The target, addiction module toxin RelE from Candidatus Saccharibacteria (possibly one domain of it): MSTGGRYLVQFDPYTKNHFIKSITKRYSSRQWQATRKSLEFVLEHIDQHILTDKARTIHASDVGRIVKLYFKIAGTKDSARGSGNRAIVFLDDTLHIARVLLVYSKKEICQPNETVKWQKVINEQFPEIMKKFPGR
The starting binder, a 66-residue minibinder: DELDDLREEAISFQRNFARQMRDVLENGEPGSPEVIREVARLMRAMAAFMEQQAEARLAALRRRLQ

Modelled complex:
């Protein structure tokens, strides 16, 4: 598991072009920017949140982790889990970079098998990252 | 615009880097091995990010010029 410390946060260009643009069509730019800052703060201090209900580790290896974050859009009344909003993040535990790979809403996907869908996207779009997690 | 998105992310990452570097230098014991190692890690992370940015921008330019 990670030894702790602060992470630098990066949103991958793929997620900005596919899901963040969809979110900014539904919510104001101000709401999204506040939400992004909240995500960045959680990820910057991810080791303080990884054992809470805000995050779940999906894969782990000696070099990193794939984690799912639960979050709400700023200014809404949803809880983080109840909102359906999820972020899939690669934590590089060597460099302490948190790279956001996907941001999506279960409500927008309208799929009973959300997990299958995002795992397929990650395997297709980020094979070099997924190589770091053999057996998954 | 793809290039504008990449530049905005680079600005965001650089601001995050600058803030964390400042925190390390202000809050740590000057010259301690712990501070030096943390500075080195931050520098390695920035270098890796810049290489990634260069690759992404070259790919975006190729798509625009086709």
């Amino acid at each position: 598991m990670s030894t702790g410390g602060r992470y630098l946060v990066q949103f991958d260009p793929y997620t900005k072009n596919h899901f963040i643009k969809s979110i900014t069509k539904r919510y104001s730019s101000r709401q999204w920017q506040a939400t992004r800052k909240s995500l960045e703060f959680v990820l910057e201090h991810i080791d303080q949140h990884i054992l809470t209900d805000k995050a779940r580790t999906i894969h782990a290896s000696d070099v990193g982790r794939i984690v799912k974050l639960y979050f709400k859009i700023a200014g809404t009344k949803d809880s983080a889990r109840g909102s359906g909003n999820r972020a899939i993040v690669f934590l590089d535990d060597t460099l302490h970079i948190a790279r956001v790979l996907l941001v999506y809403s279960k409500k927008e996907i309208c799929q009973p098998n959300e997990t299958v869908k995002w795992q397929k996207v990650i395997n297709e779009q980020f094979p070099e990252i997924m190589k770091k997690f053999p057996g998954r | 615009d793809e290039l504008d998105d990449l530049r905005e992310e680079a600005i965001s990452f650089q601001r995050n880097f600058a803030r964390q570097m400042r925190d390390v230098l202000e809050n740590g014991e000057p010259g301690s091995p712990e501070v030096i190692r943390e500075v080195a890690r931050l520098m390695r992370a920035m270098a890796a990010f810049m290489e990634q940015q260069a690759e992404a921008r070259l790919a975006a330019l190729r798509r625009r010029l086709q």

RelE toxins are best known for cutting messenger RNA on the ribosome. The site considered here centered on two target strands, Leu8 to Phe11 and His96 to Arg99. Around them lay helix residues Pro13, Lys16, Asn17, Arg36, Glu40 and Glu44, and loop residues Arg6, Tyr7, Thr94 and Leu95. It was thus a greasy strip bordered by several positive charges.

The starting binder laid two helices on this site. In helix 1, Phe13, Asn16 and Phe17 covered target Leu8, while Glu9 and Asp23 paired with target Arg36 and Arg6. In helix 2, Arg41, Leu42, Ala45, Phe49 and Gln52 reached the strands and the loop at Leu95. Structures and outcomes alike were computed: what follows are predicted changes in binding, and none was measured.

The first mutant was Phe49→Leu, in helix 2, where the phenylalanine lay against target Gln10. Phe49→Leu, binder against RelE: a predicted regression from the current lead, which stayed the starting design. Leu49 touched Leu8, Gln10 and Ile97 of the target, but binder Gln52 lost its hydrogen bond to Gln10, and Phe13 and Arg41 each lost a packing contact. The likely reason is that a smaller, non-aromatic side chain supported its neighbors less well.

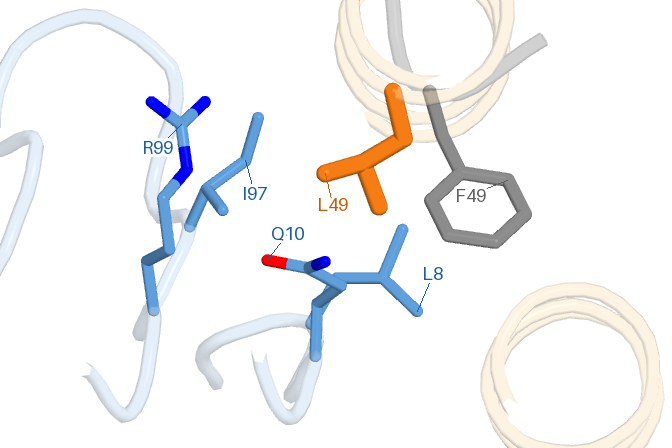
Phe49→Leu with target Leu8, Gln10, Ile97 and Arg99; the old side chain is gray, the new one orange and the target's residues blue. In every panel, a dashed line is a polar contact in that particular model; the description keeps to bonds found in a majority of the models.

Next came Arg41→Tyr, also in helix 2. The arginine's side chain hydrogen-bonded to the backbone of target Leu95 and packed against Leu95 and His96. With Arg41→Tyr, the predicted affinity of the binder for RelE fell, and the lead was unchanged. Tyr41 kept only the His96 contact, although binder Ala48 now touched Leu95. Tyrosine, uncharged and shaped differently, probably could not replace the lost hydrogen bond.

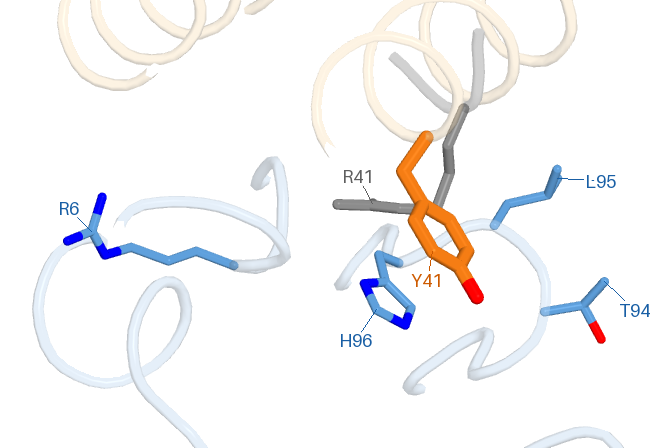
Arg41→Tyr beside target Arg6, Thr94, Leu95 and His96.

The next mutant carried two swaps, Phe13→Ser + Phe49→Gln. Phe13, in helix 1, packed on target Leu8 and Gln10; Phe49 packed on Gln10 from helix 2. Together the swaps were predicted to leave the binder far less potent against RelE than the current lead, so neither was kept. The model settled on no reliable placement for the mutant, so there were no new contacts to read. Replacing two large aromatics with small or polar groups plausibly stripped away too much greasy surface, but the pair cannot show which loss mattered more.

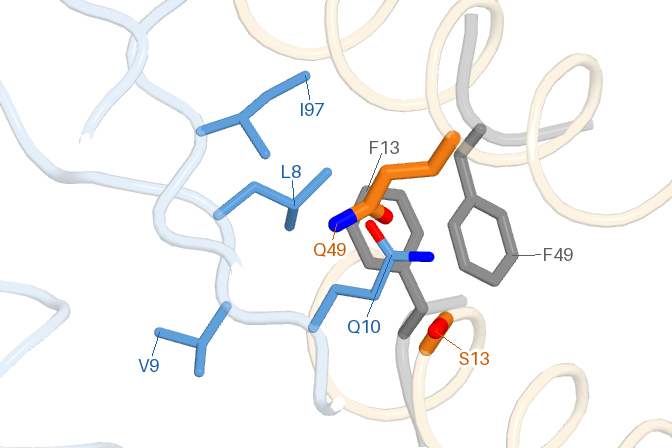
Phe13→Ser and Phe49→Gln near target Leu8, Val9, Gln10 and Ile97.

Then Ser12→Lys, in helix 1, where the serine hydrogen-bonded to target Arg36. For the binder in complex with RelE, this swap was predicted to be about affinity-neutral, and the lead stayed in place. Lys12 lay along Arg36 despite the like charge, and binder Glu8 gained a salt bridge with target Lys16. That new pairing may have offset the repulsion and the lost hydrogen bond.

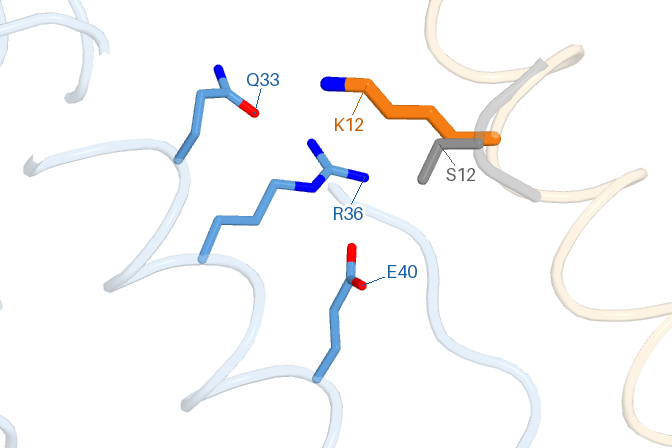
Ser12→Lys with target Gln33, Arg36 and Glu40.

Ala45→Val followed, in the middle of helix 2, where the alanine packed on target Ile97. Ala45→Val, scored against RelE: a predicted loss in affinity, and the swap was dropped. Val45 touched more of the target, namely Leu8, Leu95 and Ile97, yet Arg41 of the binder lost its packing on Leu95. The extra bulk may have cost more at the neighboring arginine than it earned.

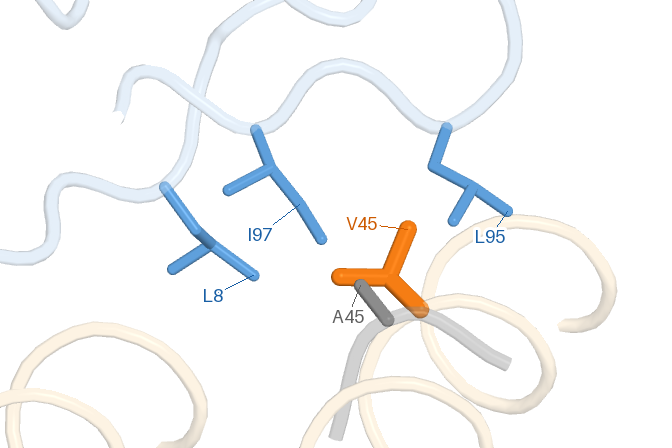
Ala45→Val against target Leu8, Leu95 and Ile97.

At position 13 the next mutant was Phe13→Met, replacing the ring that packed on target Leu8 and Gln10. Relative to the current lead, Phe13→Met was predicted to make the interaction with RelE weaker, and phenylalanine stayed. Met13 touched the same two residues, and Asn16 gained a hydrogen bond to the backbone of Val9. Glu9, however, lost its hydrogen bond to the backbone of Phe11. Methionine is greasy but not aromatic, so it may have filled the spot less firmly.

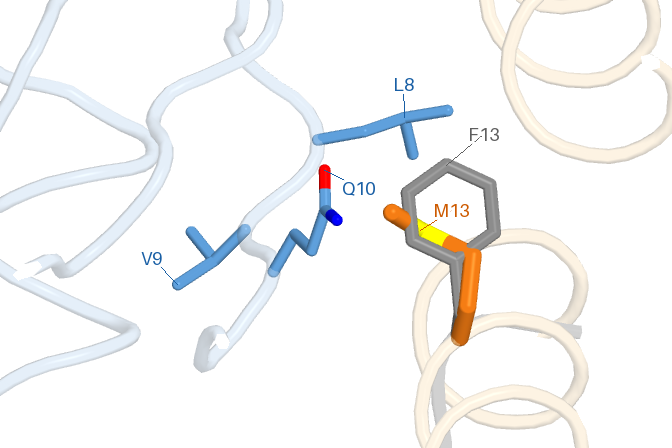
Phe13→Met over target Leu8, Val9 and Gln10.

Ala45→Phe put a much larger group at position 45, where alanine sat on target Ile97. Against the current lead it was a large predicted regression, and alanine remained. No dependable pose emerged, so no contacts can be compared. A full aromatic ring was probably too big for a place that alanine filled.

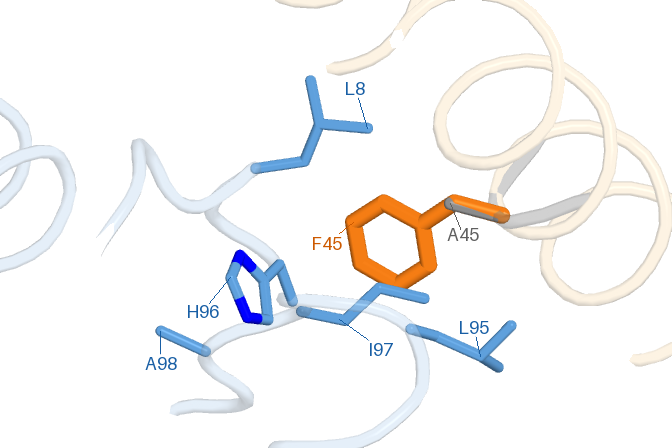
Ala45→Phe, laid onto the earlier design's pose, with target Leu8, Leu95, His96, Ile97 and Ala98.

The next swap was Gln52→Ile, further along helix 2, where the glutamine hydrogen-bonded to target Gln10. With Gln52→Ile, the predicted affinity for RelE fell, and the swap was not carried forward. Ile52 only grazed Gln10 and Arg99, and Arg41 lost its packing on Leu95. Isoleucine has no polar group in its side chain, so it could not restore the hydrogen bond.

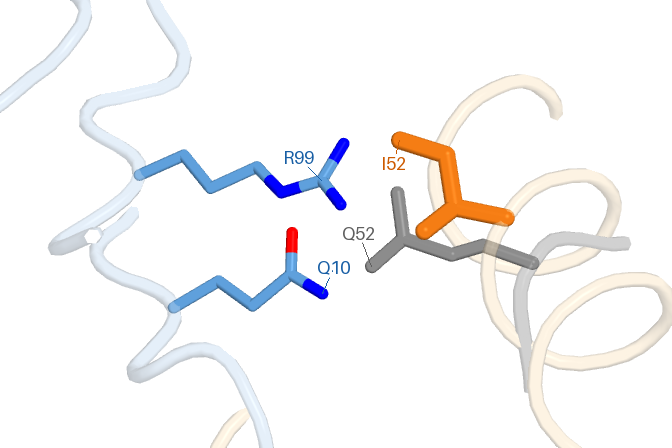
Gln52→Ile near target Gln10 and Arg99.

Glu29→Lys + Glu55→Ala came as a pair. Glu29 sat in the loop between the helices and Glu55 in helix 2, and neither had a steady contact with the target. The double mutant was predicted to be more potent at binding RelE than the current lead, so both swaps were carried forward. Neither new residue touched the target. The contacts do not explain the gain, and the pair alone does not say which swap supplied it.

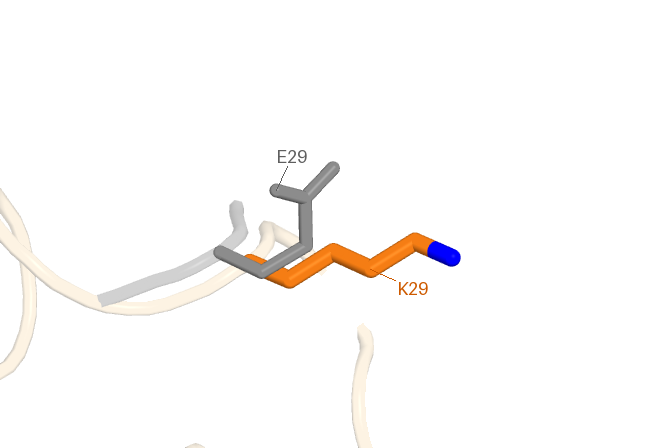
Glu29→Lys, with no target residue close enough to be drawn.

On this new lead, Glu9→Met was tried in helix 1. Glu9 packed on target Gln10 and Phe11, hydrogen-bonded to the backbone of Phe11, and formed salt bridges with Lys16 and Arg36. For the complex with RelE, Glu9→Met was predicted to be a strongly affinity-reducing change, and glutamate stayed. The model gave no trustworthy placement. Methionine carries no charge, so it had nothing to pair with the two positive target residues.

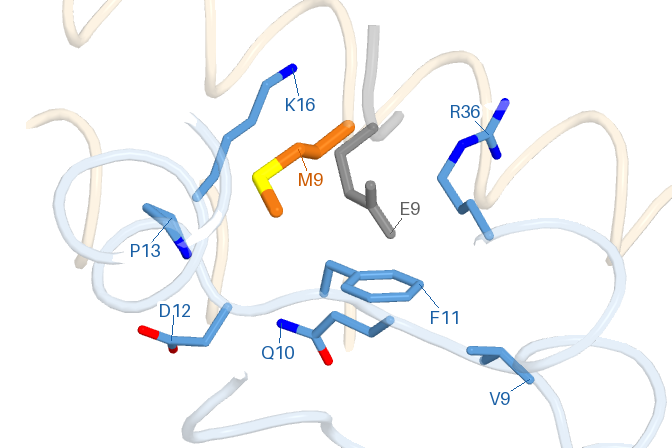
Glu9→Met among target Val9, Gln10, Phe11, Asp12, Pro13, Lys16 and Arg36.

Arg41→Tyr + Arg44→Val changed two arginines of helix 2. Arg41 held the backbone of target Leu95 and packed on Leu95 and His96; Arg44 only brushed Leu95. Scored against RelE, the pair gave a large predicted loss in affinity, and neither swap was kept. No settled pose was found. Losing the Arg41 contacts is a plausible cause, since Arg41→Tyr alone had also been predicted worse, but the share due to Arg44→Val is unknown.

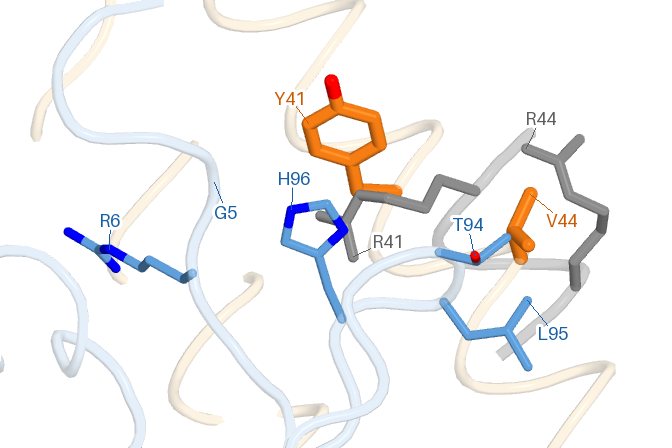
Arg41→Tyr and Arg44→Val with target Gly5, Arg6, Thr94, Leu95 and His96.

Gln20→Tyr was next, in helix 1. Gln20 packed on target Arg6 and Leu8, and its side chain hydrogen-bonded to the backbone of Tyr7. Relative to the current lead, Gln20→Tyr was predicted to make the interaction with RelE much weaker, and glutamine was retained. The mutant had no convincing pose. A bulky ring may simply not have fitted where the slimmer glutamine lay.

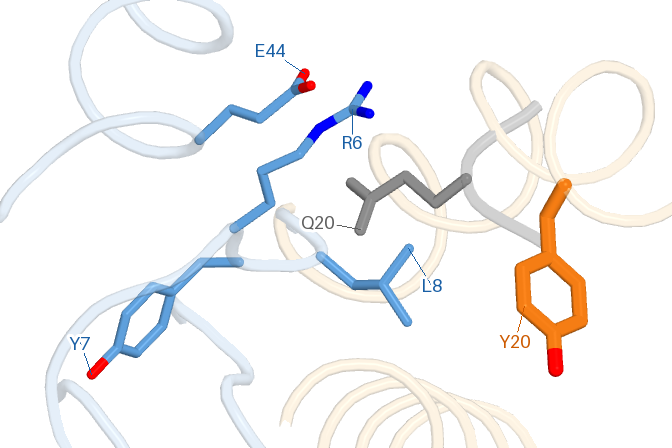
Gln20→Tyr, laid onto the earlier design's pose, with target Arg6, Tyr7, Leu8 and Glu44.

Ala45→Val was then repeated on the new lead, where Ala45 still packed on target Ile97. Here it was a large predicted regression, and the lead held. Val45 again reached Leu8, Leu95 and Ile97, while Arg41 lost its packing on Leu95 and Leu42 lost its packing on Leu8. As before, the added bulk seems to have disturbed its neighbors.

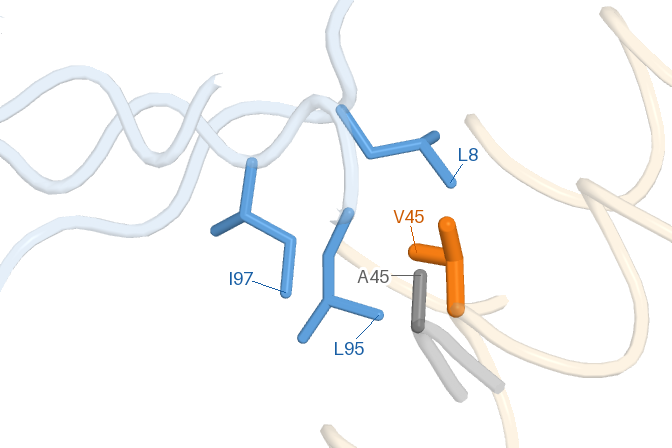
Ala45→Val, on the later lead, with target Leu8, Leu95 and Ile97.

Lys29→Glu put the original loop residue back while keeping Ala55; Lys29 had no steady target contact. With Lys29→Glu, the predicted affinity for RelE stayed about where it was, and the lead kept its lysine. Glu29 touched nothing on the target either. Since this mutant was the starting design plus Glu55→Ala alone, the earlier gain probably came from position 55, though no contact shows how.

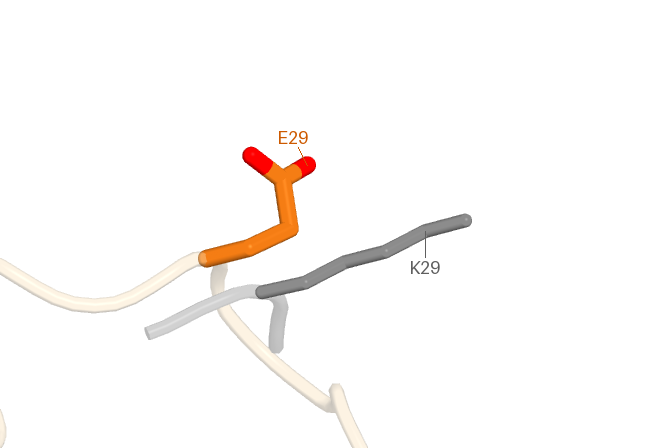
Lys29→Glu, with no target residue close enough to be drawn.

Leu3→Phe fell near the start of helix 1, where the leucine made no steady contact with the target. This swap was predicted to make the binder more potent against RelE than the current lead, and Phe3 was carried forward. It made no steady target contact either, so the interface offers no explanation.

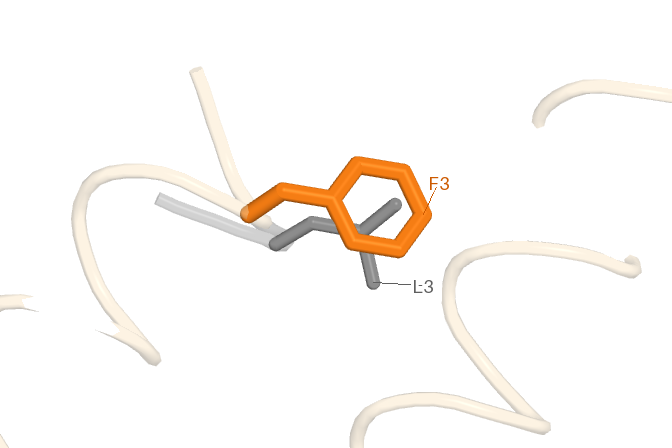
Leu3→Phe, with no target residue close enough to be drawn.

Glu9→Ser + Glu38→Ser returned to the acid at position 9, which still held the Phe11 backbone, Lys16 and Arg36 of the target. Glu38, in helix 2, had no steady target contact. For the complex with RelE, the pair was predicted to be a strongly affinity-reducing change, and neither swap was kept. Ser9 kept a hydrogen bond to the Phe11 backbone and touched Pro13, but both salt bridges were gone, and Arg41 lost its contacts with Leu95. The missing charge at position 9 is the likelier cause, though Glu38→Ser was not tested alone.

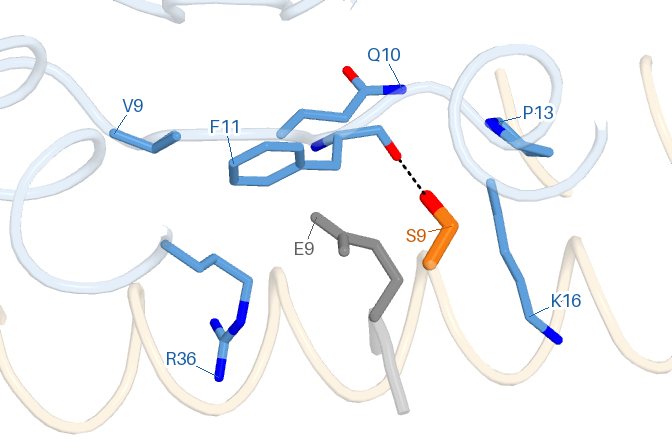
Glu9→Ser with target Val9, Gln10, Phe11, Pro13, Lys16 and Arg36.

Gln20→Asp tested an acid where glutamine packed on target Arg6 and Leu8 and held the Tyr7 backbone. Scored against RelE, it gave a large predicted loss in affinity, and Gln20 stayed. Asp20 formed a salt bridge with Arg6 but lost the Leu8 packing and the Tyr7 hydrogen bond, and Glu9 lost its salt bridge with Arg36. One new charge pair apparently did not repay those losses.

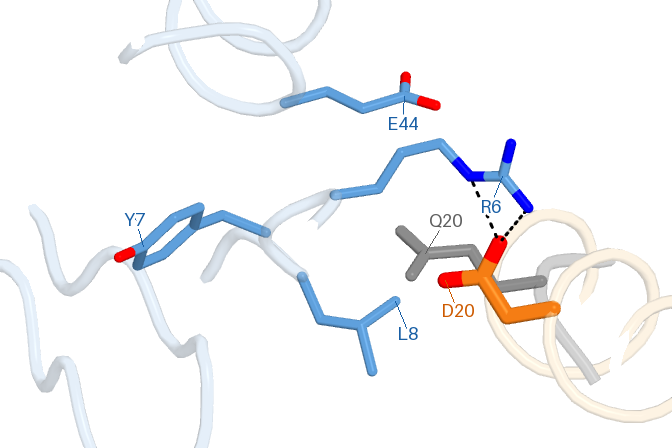
Gln20→Asp with target Arg6, Tyr7, Leu8 and Glu44.

Phe13→Glu placed a charge where the ring packed on target Leu8 and Gln10. Relative to the current lead, it was predicted to make the interaction with RelE much weaker, and phenylalanine remained. The model could not place this mutant reliably. A charged side chain is a poor match for a greasy neighbor such as Leu8.

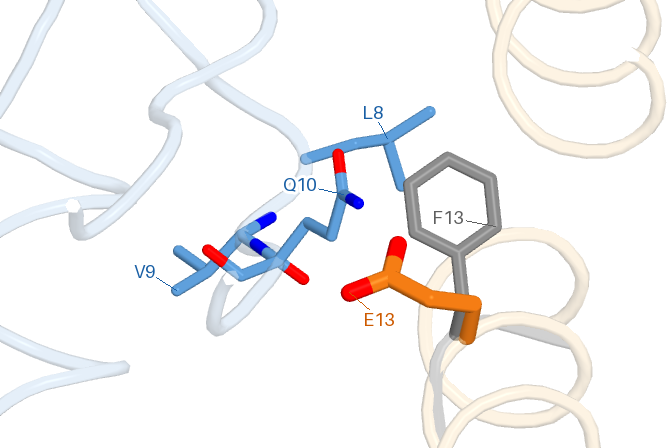
Phe13→Glu, laid onto the earlier design's pose, with target Leu8, Val9 and Gln10.

Asn16→Gln lengthened a side chain in helix 1 while keeping its amide; in the current lead, Asn16 made only slight contact with target Leu8 and Glu40. Against RelE it was a large predicted improvement, and Gln16 entered the lead. Its side chain hydrogen-bonded to the backbone of Val9 and packed on Val9, and Phe13 gained contact with Ile97. Three packing contacts were lost, from Leu6, Glu9 and Phe17. The extra length probably let the amide reach the strand.

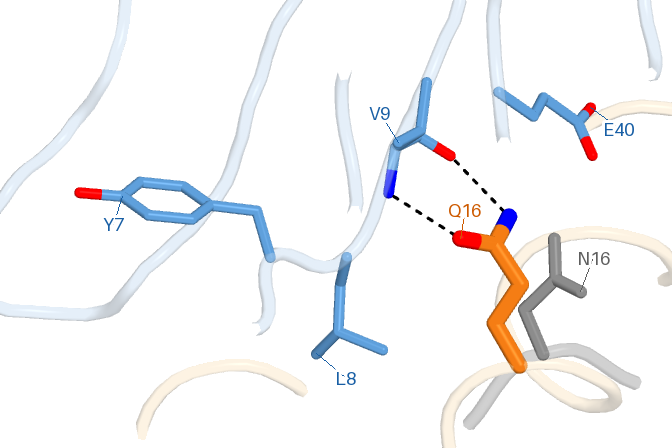
Asn16→Gln with target Tyr7, Leu8, Val9 and Glu40.

The best design overall therefore carried Leu3→Phe, Asn16→Gln, Glu29→Lys and Glu55→Ala, and was predicted to bind far better than the starting binder: DEFDDLREEAISFQRQFARQMRDVLENGKPGSPEVIREVARLMRAMAAFMEQQAAARLAALRRRLQ

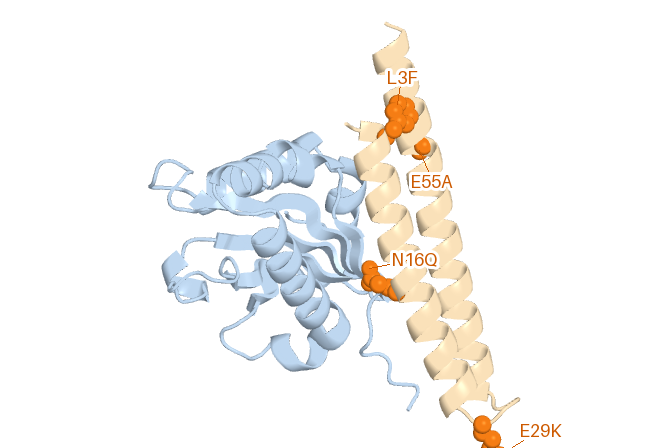
The whole final complex, with the target pale blue, the binder pale orange, and the side chains that differ from the start as orange spheres.

What, then, did this target want from a binder? In helix 1, the predictions favored an acid at position 9, facing target Lys16 and Arg36, and a phenylalanine at 13 over Leu8 and Gln10; methionine there was worse and glutamate far worse. They favored glutamine at 16 and 20, long enough to hydrogen-bond to the strand and loop backbone while still packing. Position 12 was more forgiving, since serine and lysine came out about equal.

In helix 2, they favored arginine at 41 for Leu95 and His96, a small alanine at 45, phenylalanine rather than leucine at 49, and a polar glutamine at 52. The things to avoid were bulk at 45, a ring or a short acid at 20, and the loss of charge at 9. That last lesson rests on one single swap and one pair.

Two of the predicted gains, from Phe3 and most likely from Ala55, came at positions without steady target contact. They are worth keeping, but they teach no contact rule.